This site, on a helix-turn-helix transcriptional regulator from Actinomycetes, asks a binder to handle charged and nonpolar groups side by side. A helix displays glutamates and an arginine among small hydrophobic residues, with a proline- and histidine-bearing loop on one side and leucines on the other. All complexes here are computer models, and all binding outcomes are predictions drawn from them rather than measurements.

Target: MTDQTREPAPRERRLPPRAAPNAGLPDWPHGTSDDPAAEKVRRLAVRLAEVMAERGLSARAAAKLAGIGIGTVQVIQHGDRWPDTRAVARLEVALDTALWPGHPPTD

Starting antibody Fv: VH: QVQLKESGPGLVAPSQSLSITCTVSGFSLTKLVIHWVRQPPGKGLEWLGMMGPYERKKYNSALKSRLSISKDNSKSQVFLKMNSLQTDDTAMYYCASASPDNLTAMHYWGQGTSVTVSS VL: DIVMTQSPSSLAMSVGQKVTMNCKSSQSLFNKFNNKYVLAWYQQKPGQSPKLLIYFASTRESGVPDRFIGSGSGTDFTLTISSVEAEDLADYFCQQSAEPPLTFGGGTKVEIK

The predicted pose of the binder on its target:
Amino acid sequence: MTDQTREPAPRERRLPPRAAPNAGLPDWPHGTSDDPAAEKVRRLAVRLAEVMAERGLSARAAAKLAGIGIGTVQVIQHGDRWPDTRAVARLEVALDTALWPGHPPTD
Amino acid sequence: QVQLKESGPGLVAPSQSLSITCTVSGFSLTKLVIHWVRQPPGKGLEWLGMMGPYERKKYNSALKSRLSISKDNSKSQVFLKMNSLQTDDTAMYYCASASPDNLTAMHYWGQGTSVTVSS
Amino acid sequence: DIVMTQSPSSLAMSVGQKVTMNCKSSQSLFNKFNNKYVLAWYQQKPGQSPKLLIYFASTRESGVPDRFIGSGSGTDFTLTISSVEAEDLADYFCQQSAEPPLTFGGGTKVEIK
Repeated sequence: MTDQTREPAPRERRLPPRAAPNAGLPDWPHGTSDDPAAEKVRRLAVRLAEVMAERGLSARAAAKLAGIGIGTVQVIQHGDRWPDTRAVARLEVALDTALWPGHPPTD
Repeated sequence: QVQLKESGPGLVAPSQSLSITCTVSGFSLTKLVIHWVRQPPGKGLEWLGMMGPYERKKYNSALKSRLSISKDNSKSQVFLKMNSLQTDDTAMYYCASASPDNLTAMHYWGQGTSVTVSS
Repeated sequence: DIVMTQSPSSLAMSVGQKVTMNCKSSQSLFNKFNNKYVLAWYQQKPGQSPKLLIYFASTRESGVPDRFIGSGSGTDFTLTISSVEAEDLADYFCQQSAEPPLTFGGGTKVEIK
């Protein structure tokens, strides 16, 4: 007999499986996403924007430094697709700083 | 284009707090870095701190214990608060903005608001 | 903190003369990510707010006359007014954005004889 007396913790609302990270955030990357995975991508986008701004880098310049396409940087900036992990890694190496948020989130 | 206007109290007693509002127009505050800079009469410029587009703040370490910067994007306003004022805090207080194209310089300046700290 | 030192503290020139002022930083202002020296020059006319003239050491802000010329690299920077005009009566400040706190030079006062 299986005992089901334990209930799972309440969880945040999740995006549909095919929704982009920016779904439900009309002013990406401002605000906060209710989807934990999208929220990680939003924090990535914020951190990338901060680093680029502090260093005077355009999307084209950041892409060139990282050896990736400008569209790959823009995916993160606009949140209209889920970013590729290799692209994030290349940006972190080229910019010599962490971009992907830790877990649990800090800041 | 970007227009900035400071509004402050003019005269403040020593040991009291200063609150200044920077009202931004002509561009979205959500895309701007706003700096606070002061200038004592007849003297040079001192950077106080900044508010980033995503609400990251930086303060001049010499003044950090007394400063607070906040903003309200919906009102297009940035706020400077400074505690424990002394007479040497008497200055012209400016807000200034970087251009979205180059965040390393202060492209737009408000007219400034004069603050006198006196008994 | 990066210390910014300007010289001379003041100077007086006749209209049409060349004005040269210097700014020295306590460490390099080079930004390896954009390959620029993050040094700006501001003009402040009597009773007015500062106005950006030059950024990235040598790039003129839009609307700034060609007579304003920024140059230099590393820790040594120069603002030149190739032929000074009466309207150039002002204090001139350099400013670094290489690292917080952002710091200004003490200024050079330009007077017109």

Numbering runs sequentially along each chain. Each design is compared with the parent sequence, the best one up to that point.

The first design is heavy Y54→D + R56→P + L103→K. In the parent, heavy Y54 lies against target P29, H30, V46 and A49, heavy R56 forms a salt bridge with target E50 near the like-charged R47, and heavy L103 touches target A53. The combination is predicted to weaken binding greatly. No reliable complex emerges, perhaps because charges replace two nonpolar contacts while the salt bridge disappears.

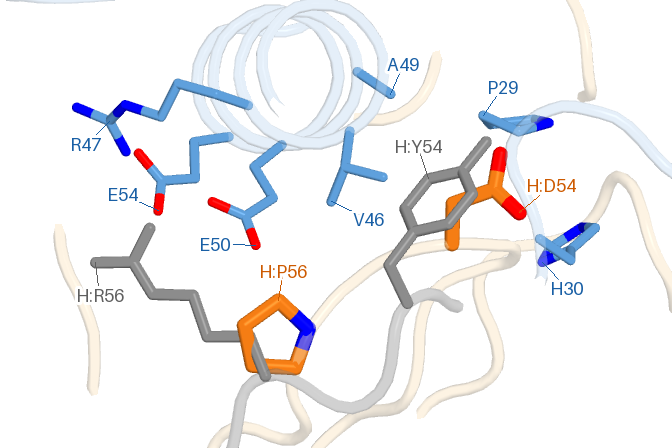
Heavy Y54→D + R56→P near target P29, H30, V46 and E50, with old side chains gray, new ones orange and target residues blue. Only one of the repeated predictions is pictured each time, with dashes for its possible hydrogen bonds; the text follows the consensus of the predictions, so the two can differ.

Heavy T30→L + R56→E, with light N31→F + N34→L, alters contacts on both chains. Heavy T30 touches target H30 and heavy R56 pairs with target E50, while light N31 grazes target R55 and light N34 hydrogen-bonds to its backbone. The variant behaves in the model as a severely compromised binder, with no dependable pose. A glutamate facing target E50 would be repelled, and leucine lacks the hydrogen-bonding amide of asparagine.

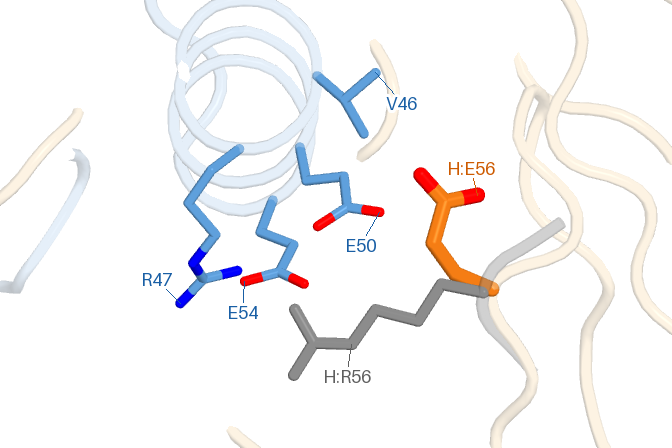
Heavy R56→E, laid onto the parent's pose, near target R47, E50 and E54.

Heavy P53→Q + Y54→F replaces a proline that brushes target H30 and the adjacent tyrosine. Tighter binding is computed, and this becomes the parent. Heavy F54 keeps the ring's contacts, and heavy Q53 lightly reaches target H30, A49 and A53. The largely nonpolar patch may suit a ring without a hydroxyl, but the contacts change too little to explain the gain.

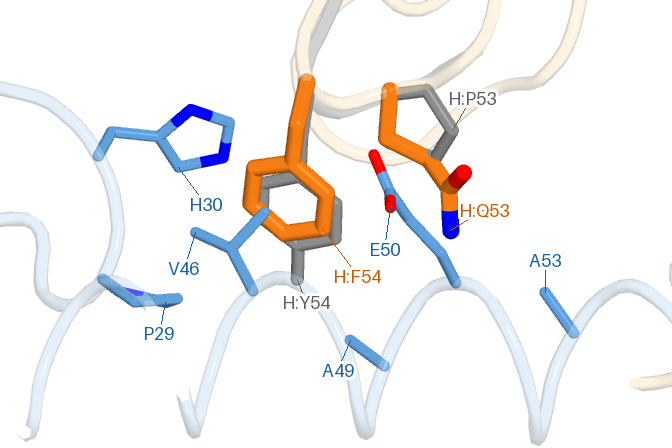
Heavy P53→Q + Y54→F beside target P29, H30, V46, A49 and A53.

In heavy G52→L + K58→R, the glycine has no stable contact and the lysine pairs with target E54. The pair is predicted to weaken binding. Heavy L52 rests against target E50 and E54, heavy R58 keeps the salt bridge, and light N31 gains a hydrogen bond to the target R55 backbone. These contacts look favorable and do not account for the loss.

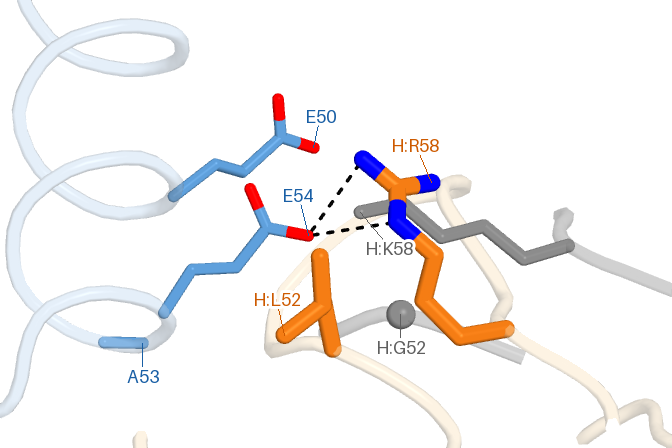
Heavy G52→L + K58→R beside target E50, A53 and E54.

Heavy F54→Y + R56→Y changes the ring on the target P29–V46 patch and the arginine paired with target E50. The variant is modelled as a much poorer binder and finds no convincing pose. Since tyrosine at heavy 54 was compatible with the starting complex, suspicion falls more on heavy Y56, which is bulky and offers no charge to the glutamate.

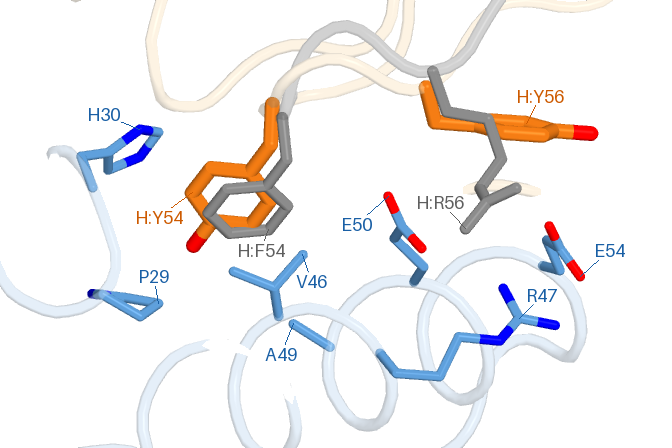
Heavy F54→Y + R56→Y, laid onto the parent's pose, near target P29, H30, V46 and E50.

Heavy T30→E + R56→G + L103→F, with light N34→H, replaces residues that contact target H30, E50, A53 and the R55 backbone, respectively. Weaker binding is computed. The pose shifts: heavy E30 grazes target H78, heavy G56 skims target A49 and A53, heavy F103 meets target G56, L57 and S58, and light H34 bonds to the target R55 and G56 backbone. Heavy F54 leaves target H30 and V46 for Q77, so the new contacts may not repay the loss of the original anchors.

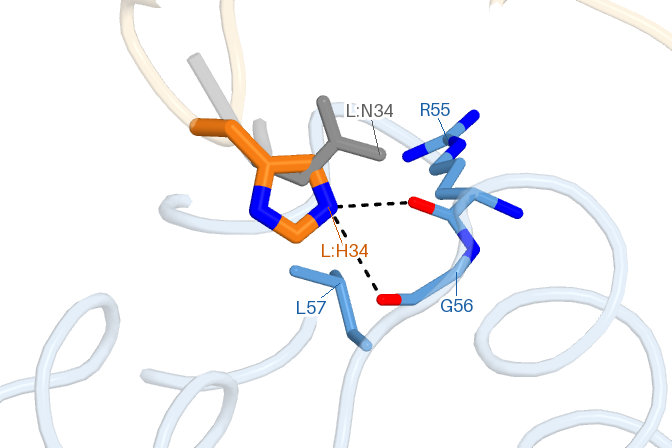
Light N34→H beside target R55, G56 and L57.

Heavy T30→W + G52→L + R56→T + K58→R revisits an earlier pair in new company. Heavy T30 touches target H30, heavy G52 has no steady partner, and heavy R56 and K58 pair with target E50 and E54. The set is predicted to improve binding and is carried forward.

Heavy W30 covers target D27 and H30, heavy L52 lies against both glutamates, and heavy R58 retains the salt bridge. Heavy T56 hydrogen-bonds to target E50 through side chain and backbone. Heavy F54 leaves target H30 but adds a backbone bond to target E50, heavy Q53 bonds to the target A49 backbone, and heavy M50 reaches target E54. Because heavy L52 and R58 alone were unfavorable, the difference lies with heavy W30, T56 or both. Threonine may let the loop settle closer while removing a positive charge near target R47.

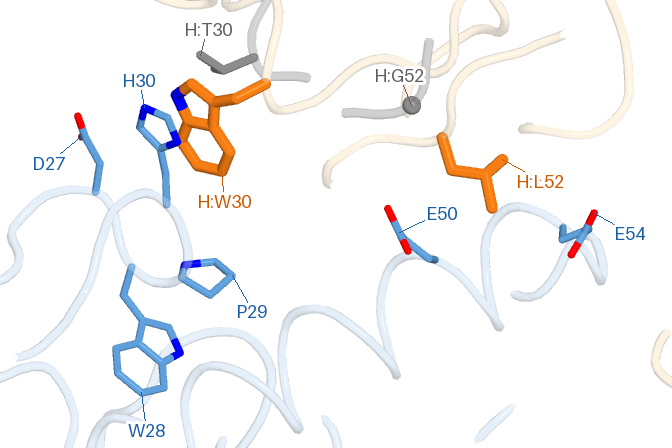
Heavy T30→W + G52→L beside target D27, H30, E50 and E54.

Heavy A98→P + L103→S + T104→V falls in CDR-H3, where the alanine has no lasting contact, the leucine touches target A53 and the threonine grazes target G56. The variant behaves computationally as an improved binder and becomes the parent. Heavy P98 and S103 hold no steady contact, and heavy V104 only skims target A53 to G56. However, the unchanged heavy N102 now lies against target M52 and A53 and bonds to the target L57 backbone, suggesting that the mutations act by reshaping the loop.

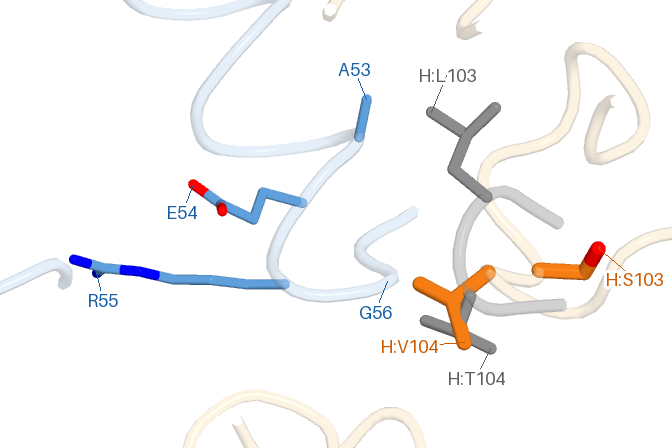
Heavy L103→S + T104→V near target A53, E54, R55 and G56.

Light F33→Y + F56→N changes one ring that sits against target R55, L57, L65 and L95 and another with no steady contact. Binding is computed to be essentially unaltered, and the parent stays. Light Y33 keeps the packing and hydrogen-bonds to target R55, but light N34 loses its bond to that residue's backbone, so the two effects may cancel. Light N56 remains unengaged.

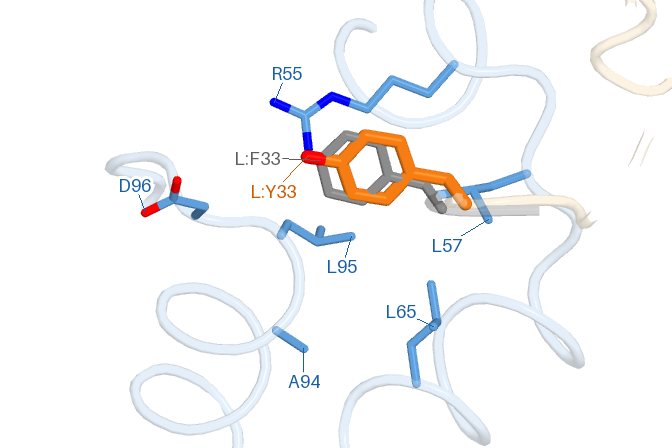
Light F33→Y beside target R55, L57, L65 and L95.

Heavy Q53→L + F54→W replaces the glutamine bonded to the target A49 backbone and the ring against target P29, V46 and E50. The pair is predicted to weaken binding sharply. Heavy L53 packs against target A49 and E50, trading the glutamine's bond for a backbone bond to E50, and heavy W54 no longer reaches target P29. Heavy T56 loses its backbone bond to target E50, and light N34 its bond to target G56. The larger ring or the missing amide may disturb how the loop sits.

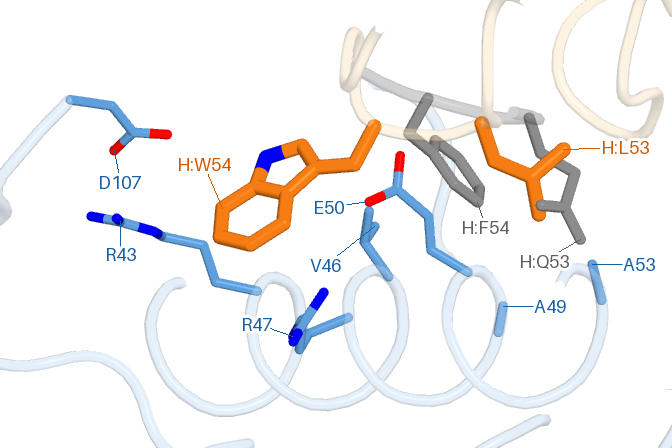
Heavy Q53→L + F54→W near target V46, A49 and E50.

Heavy L52→A + R58→G, with light N34→R + P100→A, involves the leucine against both target glutamates, the salt bridge to target E54, the asparagine bonded to the target R55 and G56 backbone, and a proline grazing target E54. The variant is modelled as a badly compromised binder, without a trustworthy pose. Plausibly, target E54 loses too many partners, and the new arginine fits poorly beside target R55.

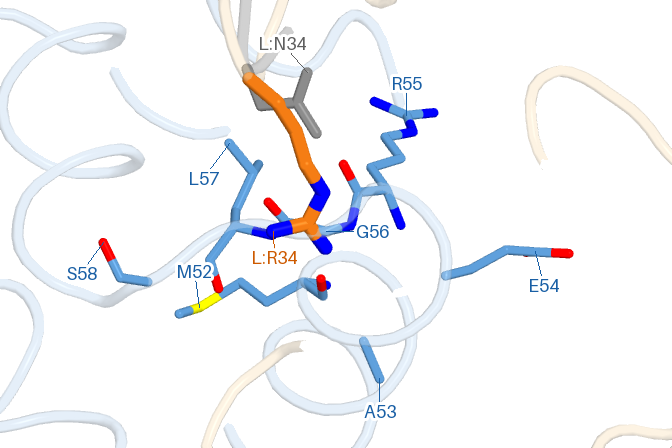
Light N34→R, laid onto the parent's pose, near target R55, G56 and L57.

Heavy F54→Q + N102→Y, with light N34→H + F56→W, changes the ring on target P29 and V46, two asparagines bonded to the backbone of target R55 to L57, and an unengaged phenylalanine. Far weaker binding is computed, and no pose is well defined. Glutamine probably covers the nonpolar patch poorly, and tyrosine may be too large for the place of heavy N102.

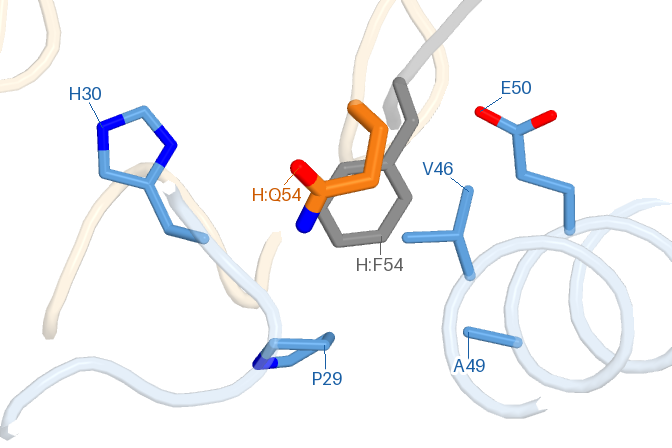
Heavy F54→Q near target P29, H30, V46, A49 and E50.

In heavy L52→G with light N31→R + F56→L, the leucine touches target E50 and E54, the asparagine bonds to the target R55 backbone, and the phenylalanine has no steady partner. These mutations are predicted to weaken binding greatly, leaving no credible complex. Earlier parents tolerated glycine at heavy 52, so either the remodelled loop now depends on leucine or the light-chain changes are responsible, perhaps through repulsion from target R55.

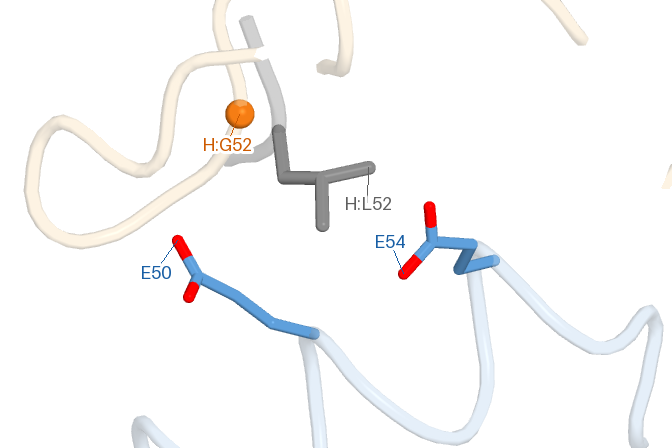
Heavy L52→G, laid onto the parent's pose, near target E50 and E54.

Heavy W30→T + F54→Y + R58→K restores starting residues at positions that contact target D27 and H30, the P29–V46 patch, and E54, respectively. The variant behaves in the model as a poorer binder. Heavy T30 hydrogen-bonds to target D27 and still touches H30, heavy Y54 adds target H30 and A49, and heavy K58 keeps the salt bridge. Heavy M50 loses target E54. This and the smaller surface of threonine may matter, although the contacts give no clear explanation.

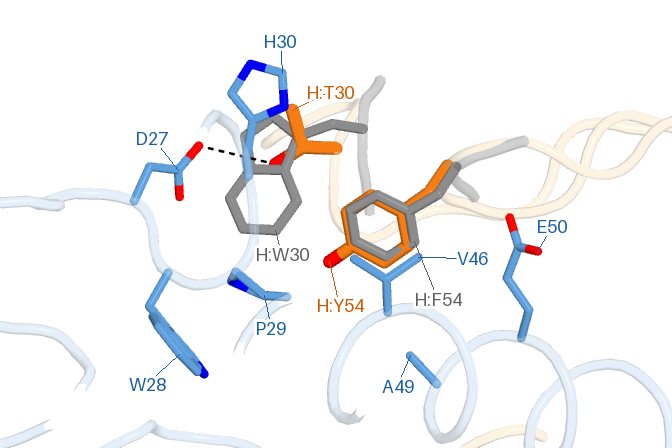
Heavy W30→T + F54→Y beside target D27, P29, H30, V46 and E50.

Heavy R58→A with light N31→V replaces the partners of target E54 and the target R55 backbone. Much weaker binding is computed. Neither new residue holds a contact, and heavy M50 and N102 lose target E54 and M52, respectively. The salt bridge and the hydrogen bond, removed together here, probably help seat their neighbors.

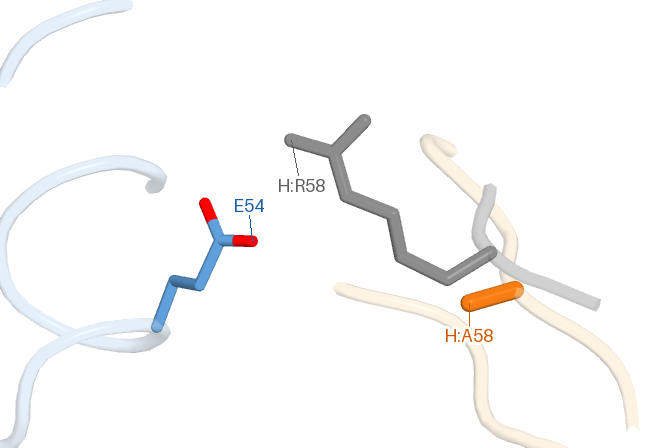
Heavy R58→A near target E54.

The best design overall carries heavy T30→W + G52→L + P53→Q + Y54→F + R56→T + K58→R + A98→P + L103→S + T104→V, with the light chain unchanged. It is predicted to bind far better than the starting antibody, through a confidently modelled interface.

Final sequence: VH: QVQLKESGPGLVAPSQSLSITCTVSGFSLWKLVIHWVRQPPGKGLEWLGMMLQFETKRYNSALKSRLSISKDNSKSQVFLKMNSLQTDDTAMYYCASPSPDNSVAMHYWGQGTSVTVSS VL: DIVMTQSPSSLAMSVGQKVTMNCKSSQSLFNKFNNKYVLAWYQQKPGQSPKLLIYFASTRESGVPDRFIGSGSGTDFTLTISSVEAEDLADYFCQQSAEPPLTFGGGTKVEIK

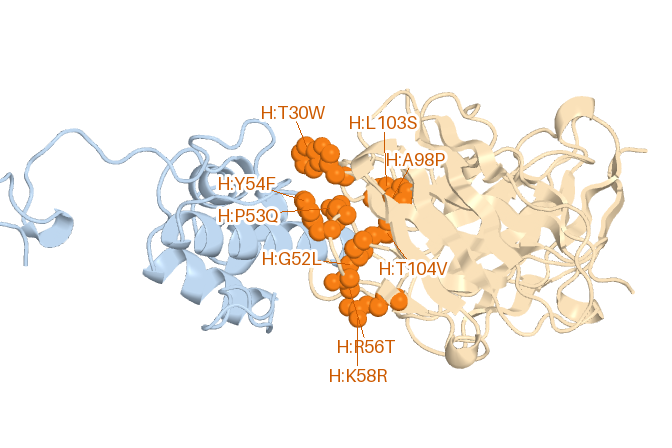
The whole final complex, with the target pale blue, the binder pale orange and side chains that differ from the start as orange spheres.

The predictions favor a binder that surrounds target E50 and E54 with leucine at heavy 52, a small hydrogen-bonding side chain at heavy 56 and a positive charge, preferably arginine in this setting, at heavy 58. Beside these, they favor tryptophan at heavy 30 against target D27 and H30, and phenylalanine at heavy 54 against target P29 and V46. Amides at heavy 53, heavy 102, light 31 and light 34 suit the exposed target backbone, and either phenylalanine or tyrosine at light 33 covers the target leucines.

The models disfavor designs that strip the charge from heavy 58, replace those amides, put aspartate, glutamine or tryptophan at heavy 54, or put proline, glycine, glutamate or tyrosine at heavy 56. Since the mutations came in groups, these preferences are inferences, and the pair at heavy 52 and 58 shows that their value can depend on the residues around them.